# A Minibinder at the Surface of a Glutaredoxin-like Domain

A tryptophan, its broad indole ring carried on a loop, is the most distinctive residue of this site on the target, a bacterial glutaredoxin-like domain. An 88-residue minibinder faces the site with its second and third helices. All structures and binding effects described here are computed predictions, and none has been measured.

Target sequence: MTWWRRSPRRLVIWSRAGCHLCDDMERTVRGLMGTRGVPPLELEVRDLDEAGREDPELLARWTTKVPVLTVDGVEAAHWAVDETDVRRLVRRRPPR

Starting binder sequence: GISKKEAERIVDGILEAAERLVAAGPSMKEYTKTLIKMMERVERLAEAVGSKKVRLFRIFLNKLLISDQSKGRAIIKEYKKEMAEFEQ

Modelled complex:
Amino acid sequence: MTWWRRSPRRLVIWSRAGCHLCDDMERTVRGLMGTRGVPPLELEVRDLDEAGREDPELLARWTTKVPVLTVDGVEAAHWAVDETDVRRLVRRRPPR
Amino acid sequence: GISKKEAERIVDGILEAAERLVAAGPSMKEYTKTLIKMMERVERLAEAVGSKKVRLFRIFLNKLLISDQSKGRAIIKEYKKEMAEFEQ
């Protein structure tokens, strides 16, 4: 079984209009894509306010945590990450 | 445990600190770092008490944190106007 190596890790940055920290987080993630030791990644940037119109509980949960980074649907970080953080977060195996 | 009034007084002090931060015009790195520390403190207050004022302040601080530093004075001014109306 080639469990995780065949599917890219799915990253989402939950952002908001006018968010410079969101831009910084996106830049950090994109800068690591394709580098040595980083598994295949897919990155999507989603607008939290837009999503929140259809999911008010999501908005309420994260509105003060923007930007939020999720990895495979699980909240992994918020506000700021550096290169070391992202490398660690995308190389982690799910808990046993 | 802290009371609602104590939490709101602490928030007032953090607002004054945010005003000084914006006026001082530090590097973007220092601005962000300082605001993250303020956010962490306010989140603990929000967990400890049920206060609409504290909840509104969290939203304001996040807006201040994520926006370019040059918008800080305008964001603070808008918040103070909204809070003056709320408390009247």
């Amino acid at each position: 079984m080639t469990w995780w190596r065949r599917s890219p890790r799915r990253l989402v940055i939950w952002s908001r209009a006018g968010c410079h920290l969101c831009d910084d987080m996106e830049r950090t993630v994109r800068g690591l894509m394709g580098t040595r030791g980083v598994p295949p990644l897919e990155l999507e940037v989603r607008d939290l306010d837009e999503a929140g119109r259809e999911d008010p509980e999501l908005l309420a949960r994260w509105t003060t945590k923007v930007p939020v980074l999720t990895v495979d649907g699980v909240e992994a970080a918020h506000w700021a990450v550096d290169e070391t953080d992202v490398r660690r977060l995308v190389r982690r195996r799910p808990p046993r | 445990g802290i009371s609602k009034k104590e939490a709101e007084r602490i928030v007032d002090g953090i607002l004054e600190a945010a005003e000084r931060l914006v006026a001082a015009g530090p590097s973007m790195k220092e601005y962000t770092k300082t605001l993250i520390k303020m956010m962490e403190r306010v989140e603990r207050l929000a967990e400890a008490v049920g206060s609409k004022k504290v909840r509104l302040f969290r939203i304001f601080l996040n807006k201040l944190l994520i926006s370019d530093q040059s918008k800080g004075r305008a964001i603070i001014k808008e918040y103070k106007k909204e809070m003056a109306e709320f408390e009247q």

Each candidate makes one mutation in the current lead, the best design so far, which at first is the starting binder.

## The loop after helix 3

What does S67D do in the binder's loop?

It scores below the current lead and is dropped. Serine and aspartate both only graze target Gly18 and His20. Elsewhere, binder Met39 leaves target Thr64, and hydrogen bonds disappear between binder Asn62 and target Val66 and between binder Leu65 and target His20. The added charge may disturb how the binder sits.

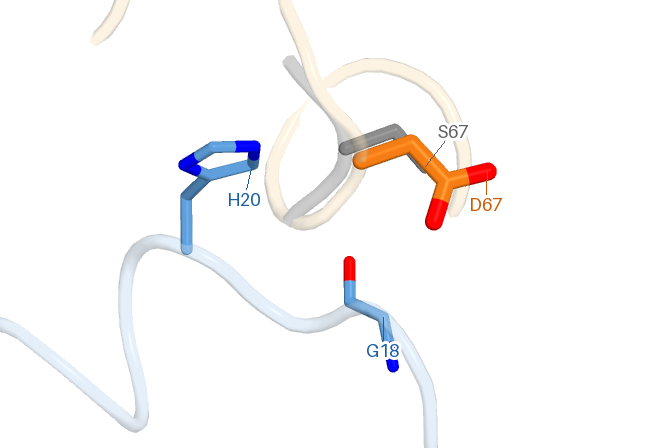
S67D near target Gly18 and His20, with the old side chain in gray, the new one in orange and target residues in blue. Throughout, dashed lines are the polar contacts of just the one model drawn; the discussion ignores those that don't recur across predictions.

## The faces of helices 2 and 3

How does I66V fare at the end of helix 3?

This mutation is expected to hurt greatly. Binder Ile66 rests against target Arg16 and Cys19 and forms a backbone-to-backbone hydrogen bond with His20. Valine, one carbon smaller, keeps the bond and Cys19 but loses Arg16. Binder Ile36 also comes off target Trp79, and binder Met39 and Arg58 stop packing against target Thr64, suggesting that the effect spreads across the interface.

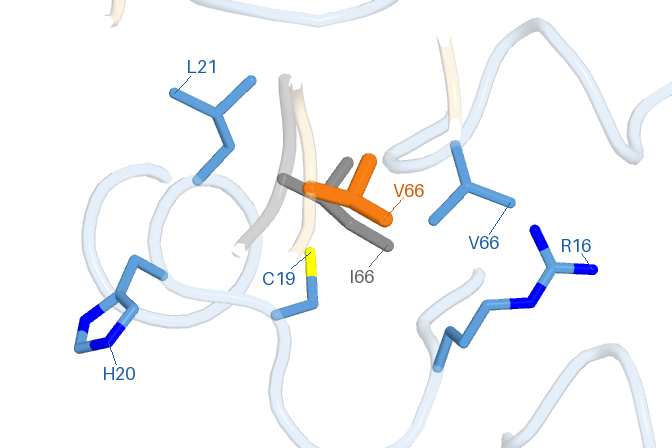
I66V with target Arg16, Cys19, His20 and Leu21.

What follows from M39F in helix 2?

The candidate scores far below the current lead. Phenylalanine meets target Thr64 and Trp79 as methionine does. However, binder Glu43 parts from Trp79, and binder Asn62 and Leu65 lose their hydrogen bonds to target Val66 and His20, respectively. A rigid ring probably fits poorly where a flexible chain can adapt.

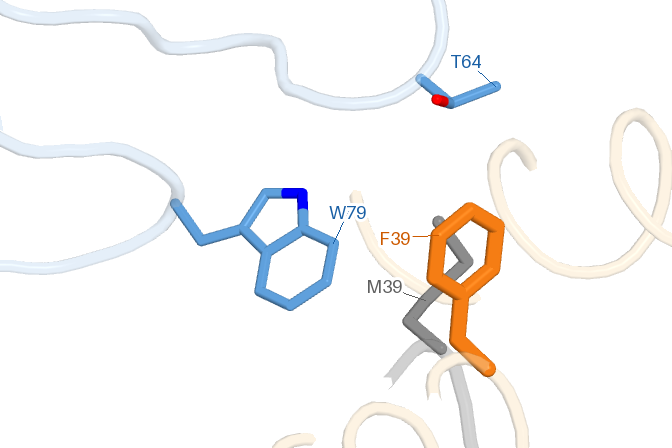
M39F beside target Thr64 and Trp79.

Back on helix 3, how does I66M compare?

It scores far below the current lead. Methionine touches target Cys19 and Val66 but gives up Arg16 and the backbone bond with His20, while binder Asn62 loses its bond to target Val66. Together with the valine result, this suggests that both the size and the branching of isoleucine matter.

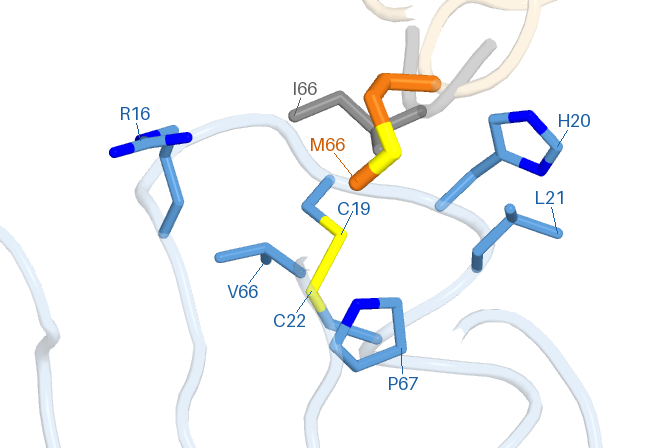
I66M among target Arg16, Cys19, His20 and Val66.

What happens when E43Q removes a charge from helix 2?

The mutation is expected to hurt, so the starting binder remains the current lead. Glutamate lies against target Trp79, whereas glutamine only brushes His78 and Trp79. The side chains are similar in size, so the negative charge may be useful, perhaps because target Lys65 is nearby.

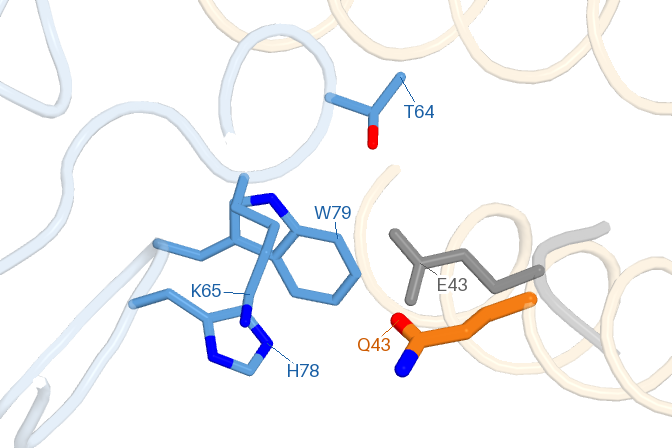
E43Q with target Lys65, His78 and Trp79.

What does R58Q do on helix 3?

It scores far above the current lead and takes its place. Arginine both packs against target Thr64 and hydrogen-bonds to it, and glutamine keeps only the packing. Binder Arg55 gains a hydrogen bond to the backbone of target Ala60, binder Ile66 reaches target Val66, and binder Asp68 meets target His20.

In exchange, binder Met39 and Glu43 lose their packing against target Thr64 and Trp79, respectively, and binder Leu65 loses its bond to target His20. A shorter, neutral side chain may let the helix settle more favorably, although the contacts alone do not explain so large a gain.

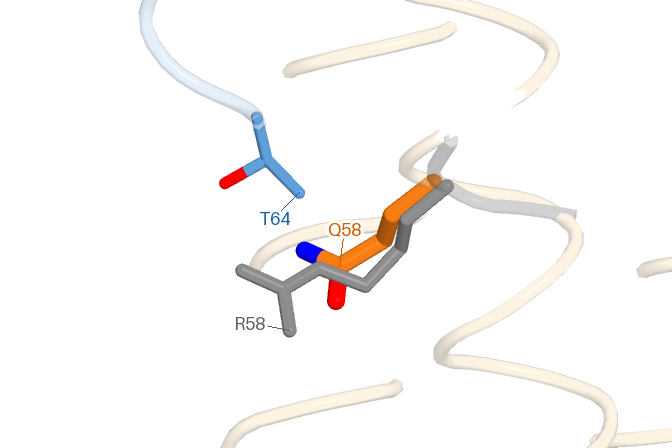
R58Q beside target Thr64.

With Gln58 carried forward, how does E43R fare on helix 2?

Reversing the charge is expected to hurt, and glutamate stays. In this design it lightly touches target Lys65 and Trp79, while arginine finds no lasting partner. Target His20 gains binder Met28 as a neighbor but loses binder Asp68. As with glutamine, lost attraction to target Lys65 is a plausible cause.

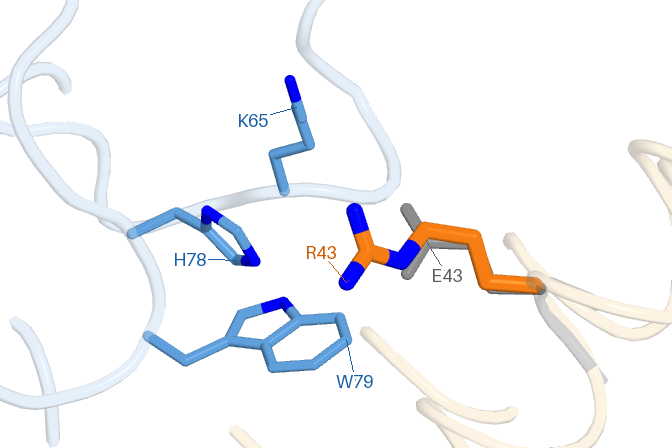
E43R with target Lys65, His78 and Trp79.

What comes of T32I, earlier in helix 2?

The candidate scores about level with the current lead and is not kept. Threonine sits against target Leu21, which isoleucine only skims. The more hydrophobic side chain apparently makes no better fit.

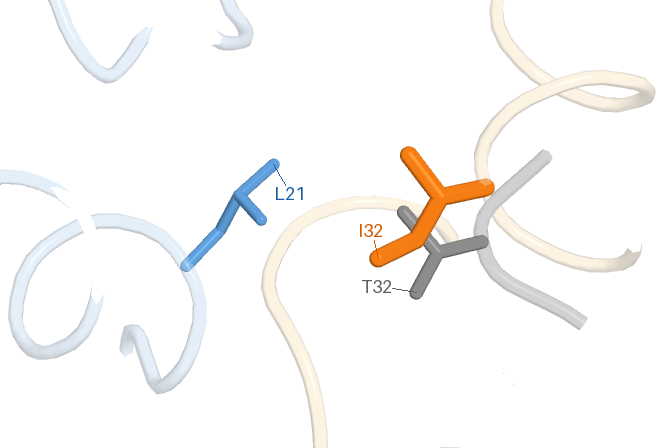
T32I next to target Leu21.

## Helix 3 along the target's Thr64 loop

How does N62H compare, midway along this face?

It scores above the current lead and is carried forward. Asparagine hydrogen-bonds to the backbone of target Thr64 and Val66 and lies against Thr64. Histidine preserves all of this, adding a bond to the backbone of target Thr63 and packing against Val66. Its ring probably suits the loop by combining polar nitrogens with a flat surface.

Binder Glu43 also forms a salt bridge with target Lys65, and binder Ile66 trades target Val66 for Leu21. The bond from binder Arg55 to target Ala60 is lost.

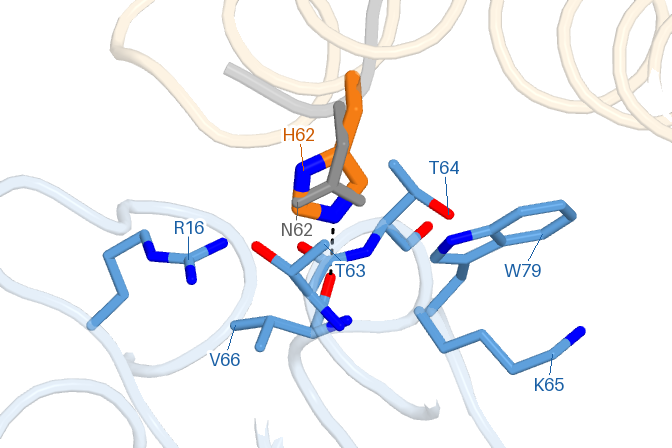
N62H with target Thr63, Thr64, Lys65 and Val66.

What does the charge reversal R55E do on helix 3?

Little change is expected, and arginine stays. It now only grazes target Ala60, Thr63 and Thr64, and glutamate makes no persistent contact. There seems to be little here to lose.

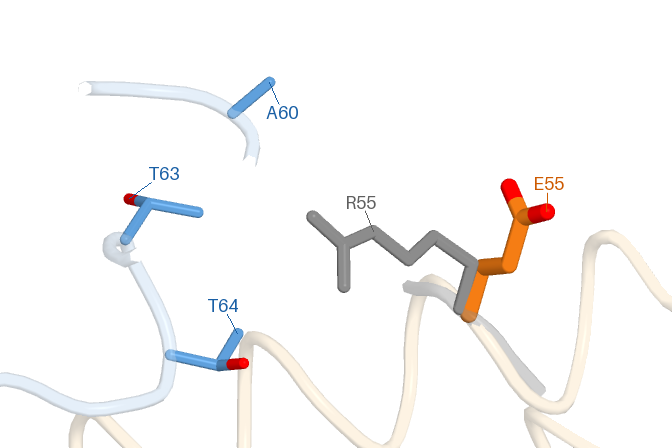
R55E near target Ala60, Thr63 and Thr64.

What happens when Q58F puts a ring on the same helix?

This candidate scores below the current lead. Phenylalanine keeps glutamine's contact with target Thr64 and adds Trp79, but the salt bridge from binder Glu43 to target Lys65 disappears. Since glutamine also outscores arginine, the position appears to prefer a modest, neutral, polar side chain.

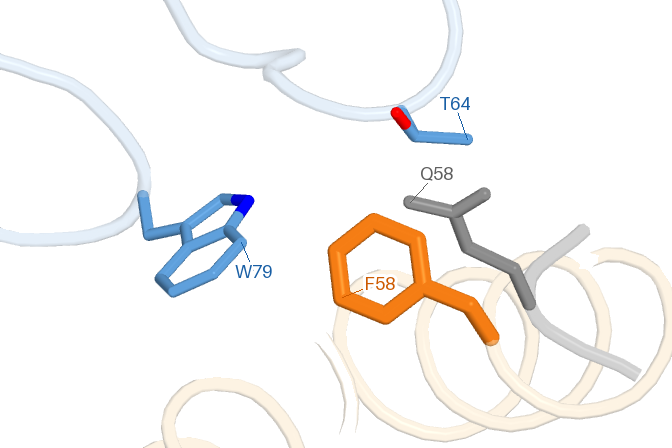
Q58F with target Thr64 and Trp79.

One position along, how does I59K fare?

It roughly ties with the current lead, which is retained. Both isoleucine and lysine make only glancing contact with target Thr64, which may be why a charge is tolerated.

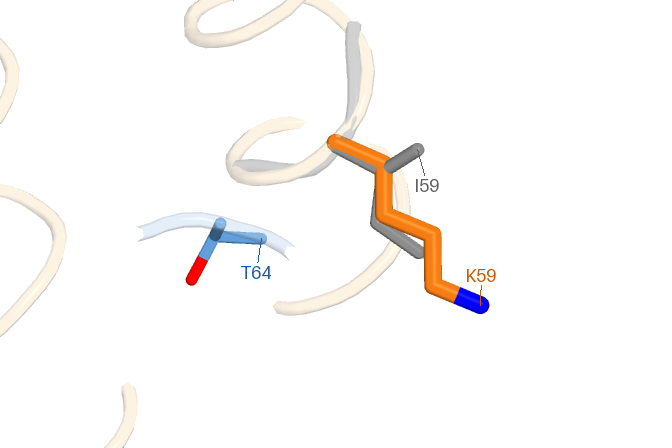
I59K near target Thr64.

## The binder's loop and flanking helix positions

What follows from S67N in the loop?

The mutation is expected neither to help nor to hurt. Asparagine brushes target Gly18 and His20 just as serine does. Its resemblance to aspartate points to charge as the earlier problem, though S67D was made in a different lead.

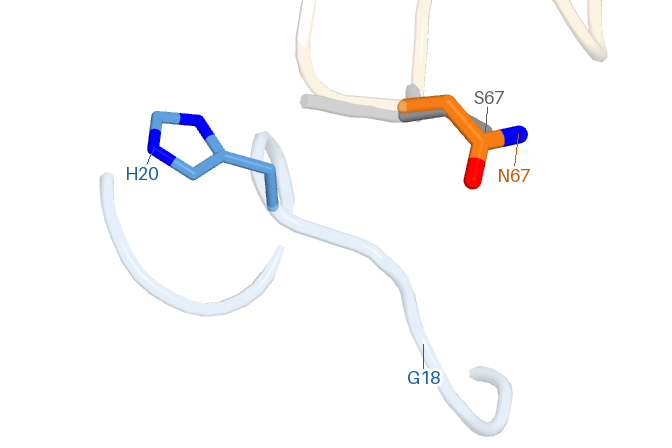
S67N beside target Gly18 and His20.

How does E40V compare on helix 2?

It scores about the same, and glutamate remains. Either side chain rests against target Trp79, suggesting that the carbon atoms supply the contact and the charge matters little.

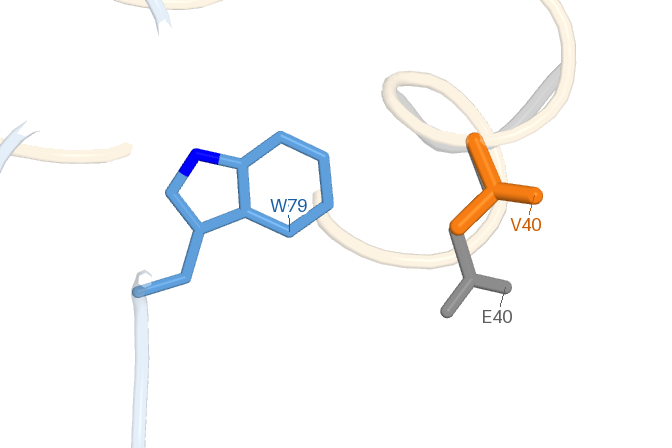
E40V next to target Trp79.

What does R55N do on helix 3?

No real difference is expected. Arginine's faint contacts with target Ala60, Thr63 and Thr64 vanish with asparagine, as they do with glutamate, again implying that they contribute little.

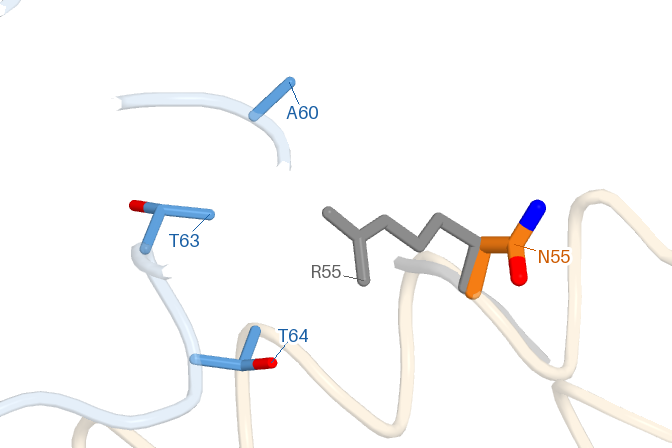
R55N near target Ala60, Thr63 and Thor64.

What comes of S67Q in the loop?

The candidate scores on a par with the current lead, so serine stays. Despite its length, glutamine only skims target Gly18 and His20, as serine does. Neutral polar residues seem interchangeable here.

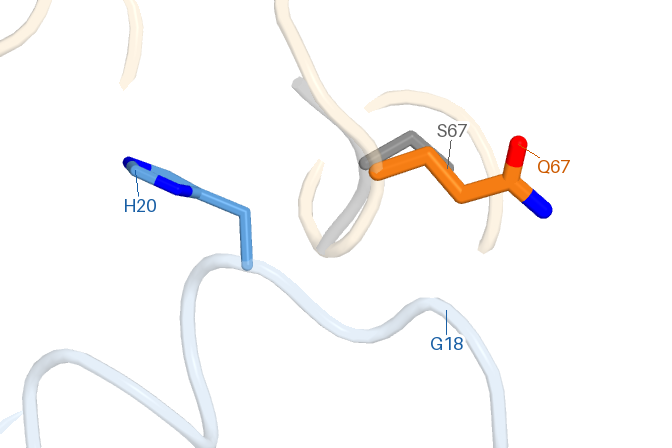
S67Q beside target Gly18 and His20.

## The whole interface

The best design is R58Q+N62H. It scores far above the starting binder, and its interface is predicted with confidence.

Final binder sequence: GISKKEAERIVDGILEAAERLVAAGPSMKEYTKTLIKMMERVERLAEAVGSKKVRLFQIFLHKLLISDQSKGRAIIKEYKKEMAEFEQ

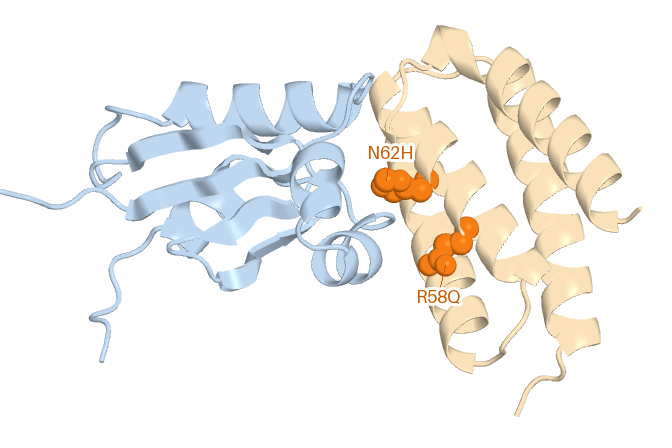
The final complex, with the target in pale blue, the binder in pale orange and the side chains changed by R58Q+N62H as orange spheres.

Along the target's Thr64 loop, the predictions favor glutamine at binder position 58 and histidine at 62, whose ring both packs and hydrogen-bonds to the target backbone. At binder position 66 they favor isoleucine, which lies against target Cys19 and Leu21 while its backbone bonds to His20 and Leu21. Target Trp79 is covered by binder Ile36, Glu40, Leu65 and a flexible Met39, and an acidic residue at binder position 43 pairs with target Lys65.

The mutations tried at binder positions 32, 40, 55 and 59 make little predicted difference, as do neutral amides at 67. The predictions argue against phenylalanine at 39 or 58, arginine at 58, valine or methionine at 66, aspartate at 67, and removing or reversing the negative charge at 43.